# Tuning a minibinder against a Pedobacter AraC/XylS-type domain

The target is an HTH AraC/XylS-type domain-containing protein from Pedobacter, and the sequence here may be just one domain of it.

Target sequence: MSDYLKPNSCTYISPDLELVKRLQQLIESHFRQNHDHEYYAASLHLTLTRLNRITKYYINKTVYEMLQDRIHDEAKLLLSTTTLSSKQIAFELGICDPSYFGKCFRKLEGITPKIFRKNHQNTTI

The site combines two stretches of the target. One runs from His30 to Ser43, covering parts of two helices and the loop between them. The other runs from helical Phe91 and Glu92 into a loop carrying Gly94, Cys96 and Asp97. The binder has 86 residues and meets this surface mainly with helices 1 and 3.

Starting binder: SEEEERDRRAQLRINRLKYKLFKAAKKGDKKRVEELMHEIAKAMLLTPDPEIHYKVLYKKLKRRVSKEAAELFKKIFEKYKAEAEQ

Folding the sequences together gives this model.
């Protein structure tokens, strides 16, 4: 009975699942400085269309959405744990226009970066 | 590592220069566009994957600006690539 649960468990890995893991690692290494989802596809030697089909199957997100979510998560972390201004946060995240940062943040979170910080500030005071 | 930090800084510089490049192109500032192309090409060659960065930008220039702009960038990139290889 238990023998049926052991064989091949560590050797059965979908190549597409490995590709998603590699993409997640690339995003983690590059999301602050490279916002171009075509770069990630090119780095994996895939078309963006094919890569998006794979990511949608496993994660229900496109490469663009995965990248934007990671950037947004970091923005929230910086707002809650630092005193960096919106301009400084935009700079740290490779966002060249601070007002674009604020607009995109509000679109995703529903509130401005200033209000988010006020509600979630983790300070030593 | 030191190499990862160098790559991170180069990619950040490329990202910021590309933003300025497309803003200058939208204004029709051809001198500024060419100046930025030189800086971008040099920054790309500080990365471990300059050909990937080049191909992505070439396609964007061709689509969003003109074939002439993309071909100009190609010439500039190839110049610096040849100098780096000696």
């Amino acid at each position: 009975m238990s023998d049926y649960l052991k064989p091949n468990s560590c050797t059965y890995i979908s190549p597409d699942l490995e590709l998603v893991k590699r993409l997640q690692q690339l995003i983690e290494s590059h999301f602050r400085q490279n916002h171009d989802h075509e770069y990630y596809a090119a780095s994996l030697h895939l078309t963006l269309t094919r890569l998006n089909r794979i990511t949608k199957y496993y994660i229900n997100k496109t490469v663009y959405e995965m990248l934007q979510d990671r950037i947004h998560d970091e923005a929230k972390l910086l707002l809650s744990t630092t005193t960096l201004s919106s301009k400084q946060i935009a700079f740290e995240l490779g966002i060249c226009d601070p007002s674009y940062f604020g607009k995109c943040f509000r679109k995703l979170e529903g509130i401005t970066p200033k209000i988010f910080r006020k509600n979630h500030q983790n300070t030593t005071i | 590592s030191e190499e990862e930090e160098r790559d991170r800084r180069a990619q950040l510089r490329i990202n910021r220069l590309k933003y300025k490049l497309f803003k200058a192109a939208k204004k029709g500032d051809k001198k500024r566009v060419e100046e930025l192309m030189h800086e971008i090409a040099k920054a790309m060659l500080l990365t471990p994957d300059p050909e990937i960065h080049y191909k992505v930008l070439y396609k964007k220039l061709k689509r969003r600006v003109s074939k002439e702009a993309a071909e100009l960038f190609k010439k500039i990139f190839e110049k610096y690539k040849a100098e780096a290889e000696q």

All structures and binding effects here come from computation, not experiment. Each round makes one binder mutation in the current lead, initially the starting design.

## Around the target's Tyr39 and its neighbors

Round 1 mutates histidine 53 to valine. In helix 3, His53 rests against the target's Tyr39. Predicted binding is reduced, and no reliable complex emerges. A short, branched valine probably cannot replace the ring's contact with the tyrosine.

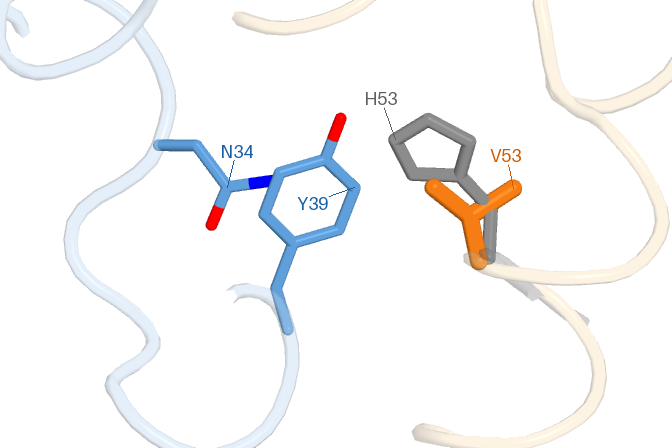
Histidine 53 to valine beside target Asn34 and Tyr39, with the old side chain gray, the new one orange and target residues blue. Dashes in these pictures mark polar contacts in a single prediction; the text goes by what most predictions agree on, which may be fewer bonds.

Round 2 changes glutamine 11 to arginine. From helix 1, Gln11 hydrogen-bonds to the target's His30 and Asn34 and lies against Gln33. This reduces predicted binding and leaves the placement uncertain. Glutamine both donates and accepts hydrogen bonds, whereas the longer arginine side chain only donates, which may not suit these partners.

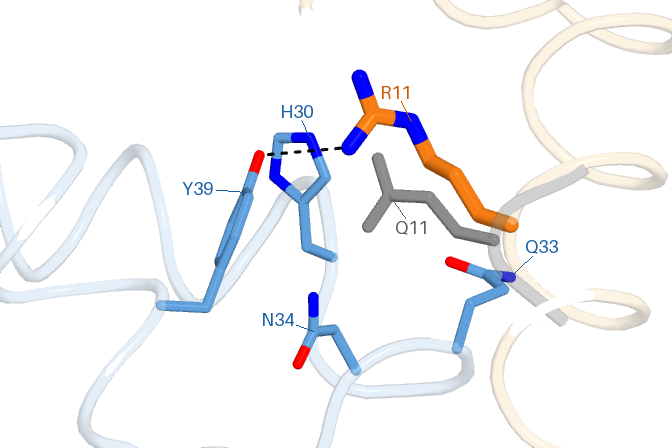
Glutamine 11 to arginine, with target His30, Gln33, Asn34 and Tyr39.

Round 3 takes valine 56 to tyrosine. Val56, in helix 3, sits against the target's Glu38. Predicted binding is reduced. There is no trustworthy arrangement to inspect, but the ring may need more room than this spot offers.

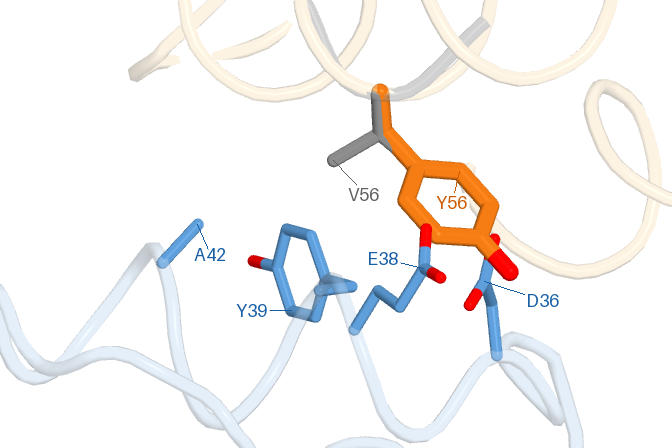
Valine 56 to tyrosine, overlaid on the lead's pose with target Asp36, Glu38, Tyr39 and Ala42.

In round 4 the mutation is isoleucine 52 to histidine. Ile52, also in helix 3, covers the target's Tyr39 and Ala42. Again predicted binding is reduced, with no dependable docking. A flat, polar ring is plausibly a poor match for a patch that accommodates branched hydrocarbon.

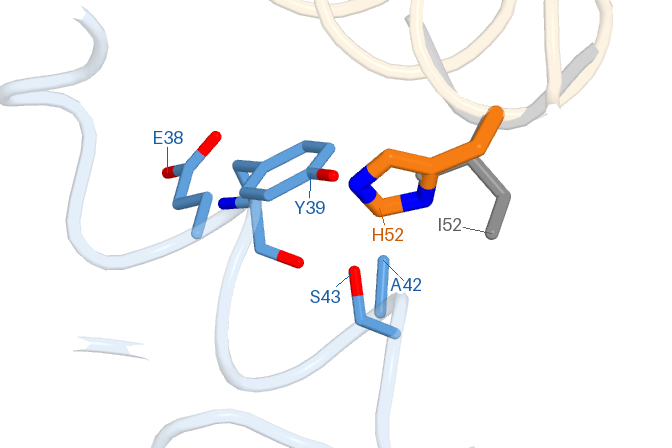
Isoleucine 52 to histidine, overlaid on the lead's pose with target Glu38, Tyr39, Ala42 and Ser43.

## Helix 1 between the target's Gln33 and Cys96

Round 5 mutates arginine 16 to asparagine. Arg16 only grazes the target's Phe91 and Cys96. Predicted binding is essentially unchanged, and the lead stays. Asn16 makes no lasting contact. Meanwhile the binder's Gln11 loses its hydrogen bond to the target's His30, and the binder's Asn15 switches its bond from the target's Gly94 backbone to that of Gln33. Arg16 seems to contribute little in this design.

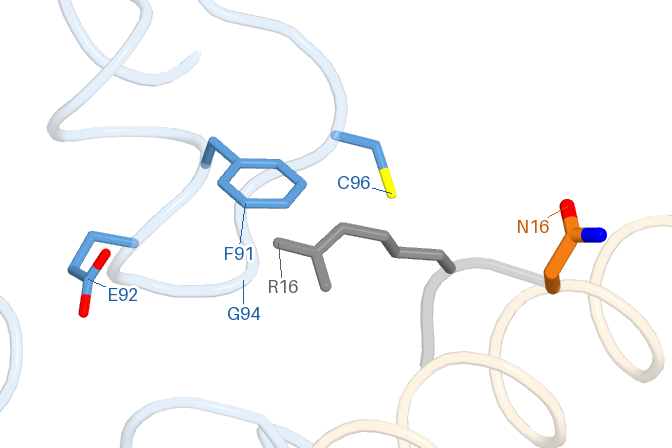
Arginine 16 to asparagine, with target Phe91, Glu92, Gly94 and Cys96.

Round 6 tries leucine 12 to arginine. Leu12 leans on the target's Gln33. The swap leaves predicted binding about the same, so it is not kept. Arg12 touches Gln33 and also Phe91, but the binder's Arg8 now sits near the target's like-charged Arg32, and Asn15 switches partners as before. The gains and costs may cancel.

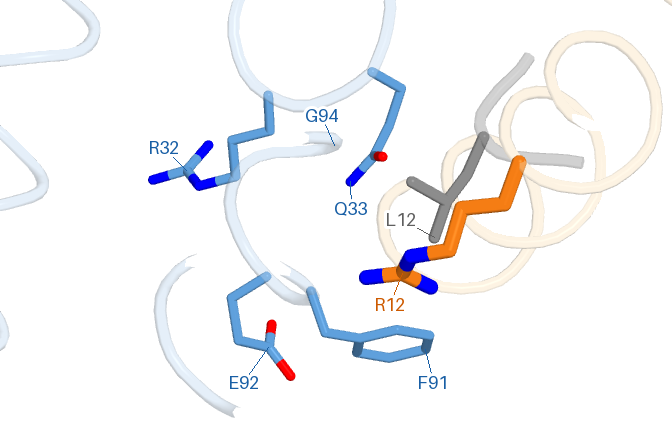
Leucine 12 to arginine, with target Arg32, Gln33, Phe91, Glu92 and Gly94.

Round 7 changes leucine 12 to tyrosine, replacing the same contact with the target's Gln33. Predicted binding is greatly improved, and this becomes the current lead. Tyr12 lies against the target's Arg32, Gln33 and Gly94 and hydrogen-bonds to the Glu92 backbone. Arginine also had reach, so the likely advantage is a rigid, broad ring that spans both stretches of the site while positioning a hydroxyl.

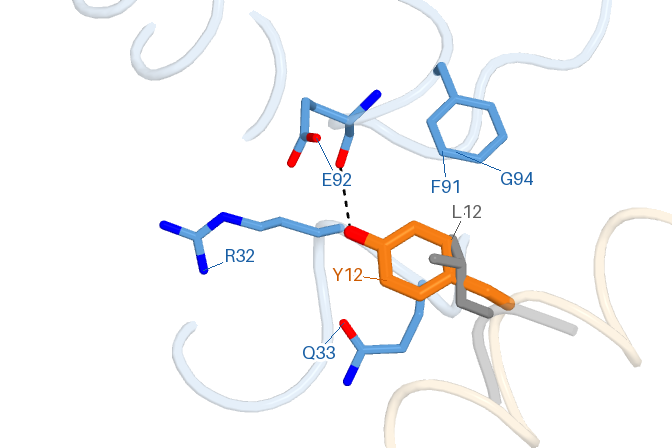
Leucine 12 to tyrosine, with target Arg32, Gln33, Phe91, Glu92 and Gly94.

## Helix 3 along the target's Glu38 and Tyr39

Round 8, built on the Tyr12 lead, mutates valine 56 to asparagine at the contact with the target's Glu38. Predicted binding is sharply reduced, and the binder finds no convincing position. Although Glu38 is charged, its side chain has a hydrocarbon stem, which valine probably covers better than a polar amide does.

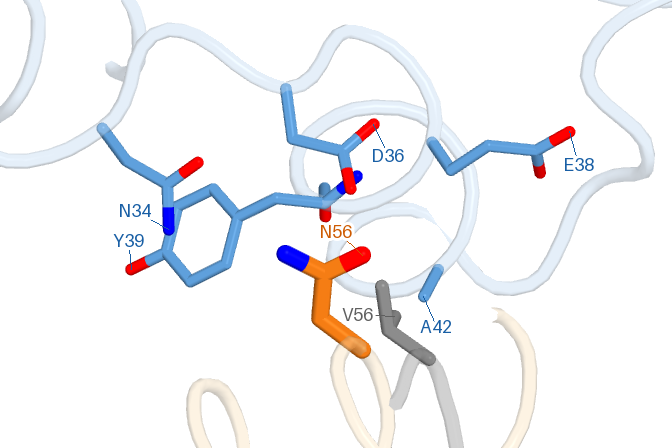
Valine 56 to asparagine, with target Asn34, Asp36, Glu38, Tyr39 and Ala42.

Round 9 swaps lysine 59 to arginine. In the current lead, Lys59 forms a salt bridge with the target's Glu38. With predicted binding unchanged, lysine stays. Arg59 hardly reaches Glu38, but the binder's Arg63 picks up the bridge it had in the starting design, apparently compensating.

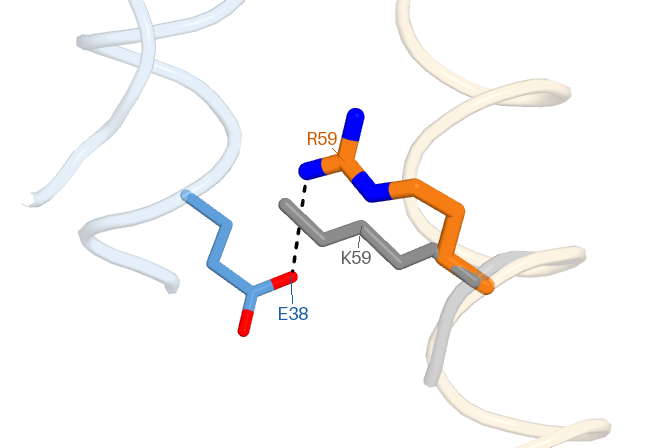
Lysine 59 to arginine, with target Glu38.

Round 10 takes valine 56 to serine, again opposite the target's Glu38. The result is a large reduction in predicted binding, without a reliable complex. Serine is smaller and polar, so it probably leaves uncovered the surface that valine shields.

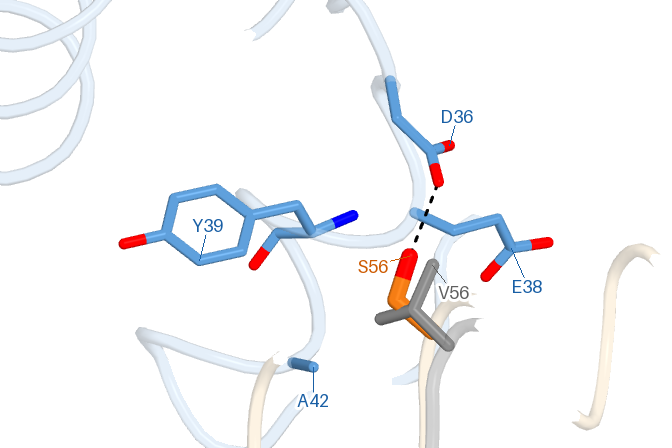
Valine 56 to serine, with target Asp36, Glu38, Tyr39 and Ala42.

Round 11 mutates isoleucine 52 to phenylalanine, where the binder meets the target's Tyr39 and Ala42. Predicted binding is strongly reduced, and the placement is unresolved. Phenylalanine is nonpolar, so hydrophobicity alone is not enough. Together with histidine, it suggests that rings are the wrong shape here.

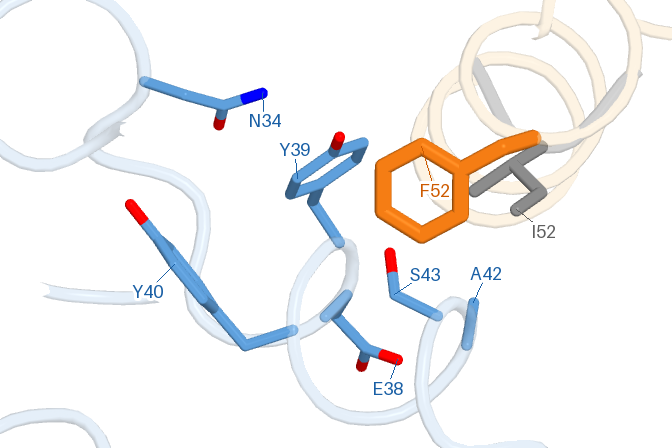
Isoleucine 52 to phenylalanine, overlaid on the lead's pose with target Asn34, Glu38, Tyr39, Tyr40, Ala42 and Ser43.

## Helix 1 against the target's loops

Round 12 changes tyrosine 19 to tryptophan. Tyr19 rests on the target's Cys96. Predicted binding is effectively unchanged, and Tyr19 remains. Trp19 keeps the cysteine contact, while the binder's Val56 adds one with the target's Tyr39. Either aromatic ring seems able to cover the sulfur-bearing side chain.

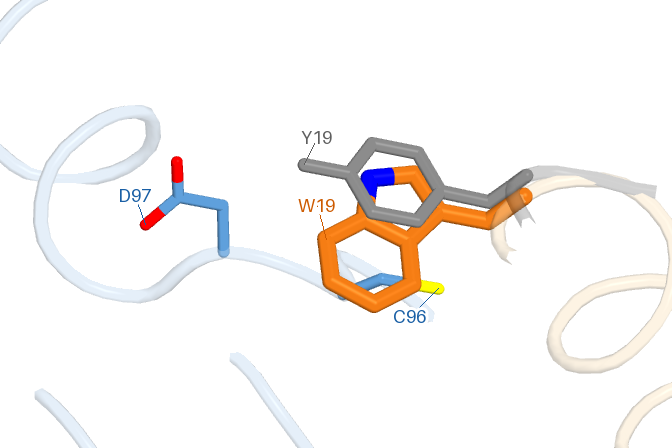
Tyrosine 19 to tryptophan, with target Cys96 and Asp97.

Round 13 tries tyrosine 19 to lysine at that same contact with the target's Cys96. Here predicted binding is much reduced. Lys19 only brushes the cysteine, and the binder's Lys59 loses its bridge to the target's Glu38. The Arg8 and Asn15 shifts from round 6 recur, but they were tolerated there, so losing the broad aromatic face is the likelier cause.

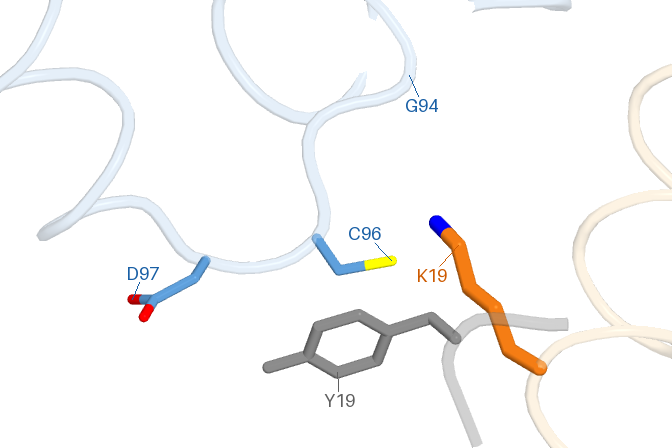
Tyrosine 19 to lysine, with target Gly94, Cys96 and Asp97.

Round 14 mutates asparagine 15 to glutamine. Asn15 hydrogen-bonds to the backbone of the target's Gly94. The mutation greatly improves predicted binding and joins Tyr12 in the current lead. Gln15 keeps the Gly94 bond, adds one to the target's His35 backbone, and nestles against Asn34 and His35. One extra methylene apparently lets the amide reach both loops at once, where asparagine bonded to one stretch or the other.

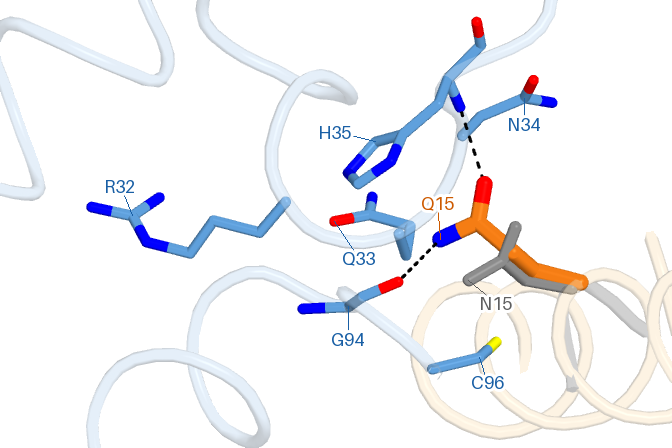
Asparagine 15 to glutamine, with target Arg32, Gln33, Asn34, His35, Gly94 and Cys96.

## The target's acidic patch and Cys96

Round 15 takes valine 56 to tryptophan in the Tyr12/Gln15 lead, where valine still touches the target's Glu38. Predicted binding is heavily reduced, and no credible docking results. As with tyrosine, crowding is a plausible cause. Since the small polar replacements also lost ground, both size and nonpolar character seem to matter.

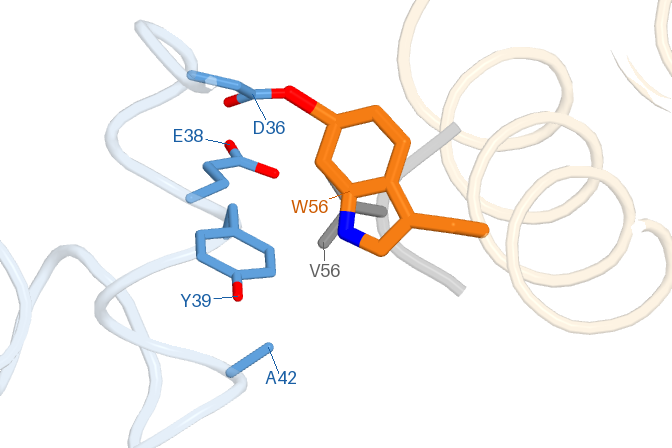
Valine 56 to tryptophan, with target Asp36, Glu38, Tyr39 and Ala42.

Round 16 changes lysine 60 to arginine. Lys60, in helix 3, forms a salt bridge with the target's Asp36. Predicted binding is about unchanged, so the lead keeps lysine. Arg60 makes the same bridge, suggesting that either positive group serves.

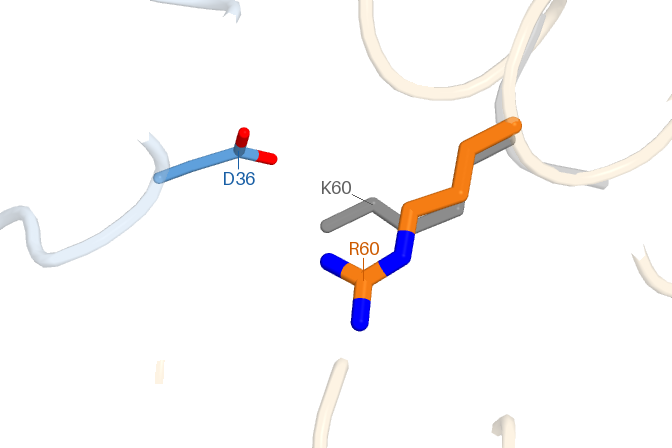
Lysine 60 to arginine, with target Asp36.

Round 17 mutates arginine 16 to leucine. In the current lead, Arg16 lies against the target's Cys96. Predicted binding is markedly reduced. Leu16 scarcely meets the cysteine, and the binder's Tyr12, a helical turn away, loses the target's Arg32 and Gln33 and its bond to Glu92. A restored bridge from the binder's Arg63 to the target's Glu38 does not make up for this.

Asparagine was tolerated here, but before Tyr12 and Gln15 arrived. Position 16 may now help seat the tyrosine, or leucine in particular may disturb it; these rounds cannot separate the two.

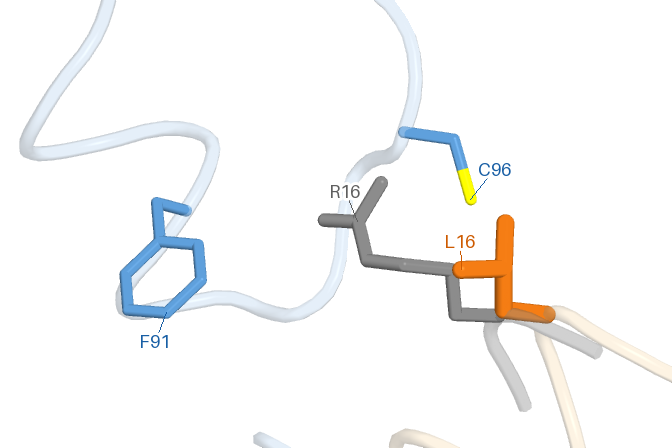
Arginine 16 to leucine, with target Phe91 and Cys96.

## What this target wants from a binder

The best design is the round 14 lead, carrying leucine 12 to tyrosine and asparagine 15 to glutamine. Its interface is modelled with confidence, and its predicted binding is greatly improved over the start.

Final binder: SEEEERDRRAQYRIQRLKYKLFKAAKKGDKKRVEELMHEIAKAMLLTPDPEIHYKVLYKKLKRRVSKEAAELFKKIFEKYKAEAEQ

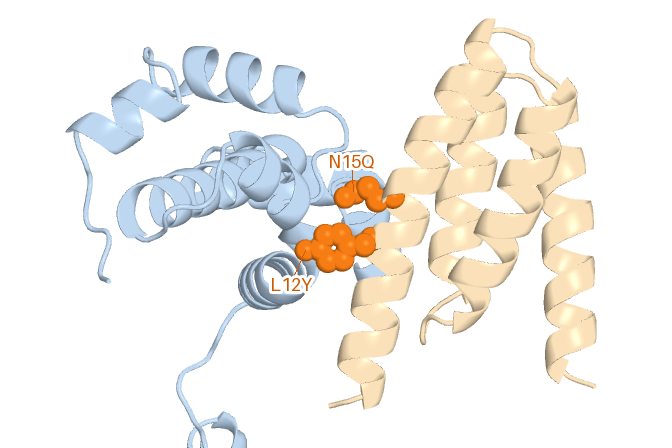
The whole final complex, with the target pale blue, the binder pale orange and the side chains that differ from the start as orange spheres.

On binder helix 1, the predictions favor side chains that link the two stretches of the site and hydrogen-bond to the target's backbone: tyrosine at 12 and glutamine at 15. They also favor keeping Gln11 for the target's His30 and Asn34, an aromatic ring at 19 over Cys96, and Arg16 beside Tyr12.

On helix 3, they favor the existing close fit: Ile52 and His53 against the target's Tyr39, and compact, nonpolar Val56 against Glu38. The charged contacts look more forgiving, with lysine or arginine tolerated at binder positions 59 and 60 near the target's Glu38 and Asp36. The binder's Lys18 and Asp49 also pair with the target's Asp36 and Tyr39 respectively, but neither was varied.

The predictions argue against rings at binder positions 52 and 56, small polar residues at 56, valine at 53, arginine at 11, lysine at 19, and leucine at 16 in the Tyr12/Gln15 design.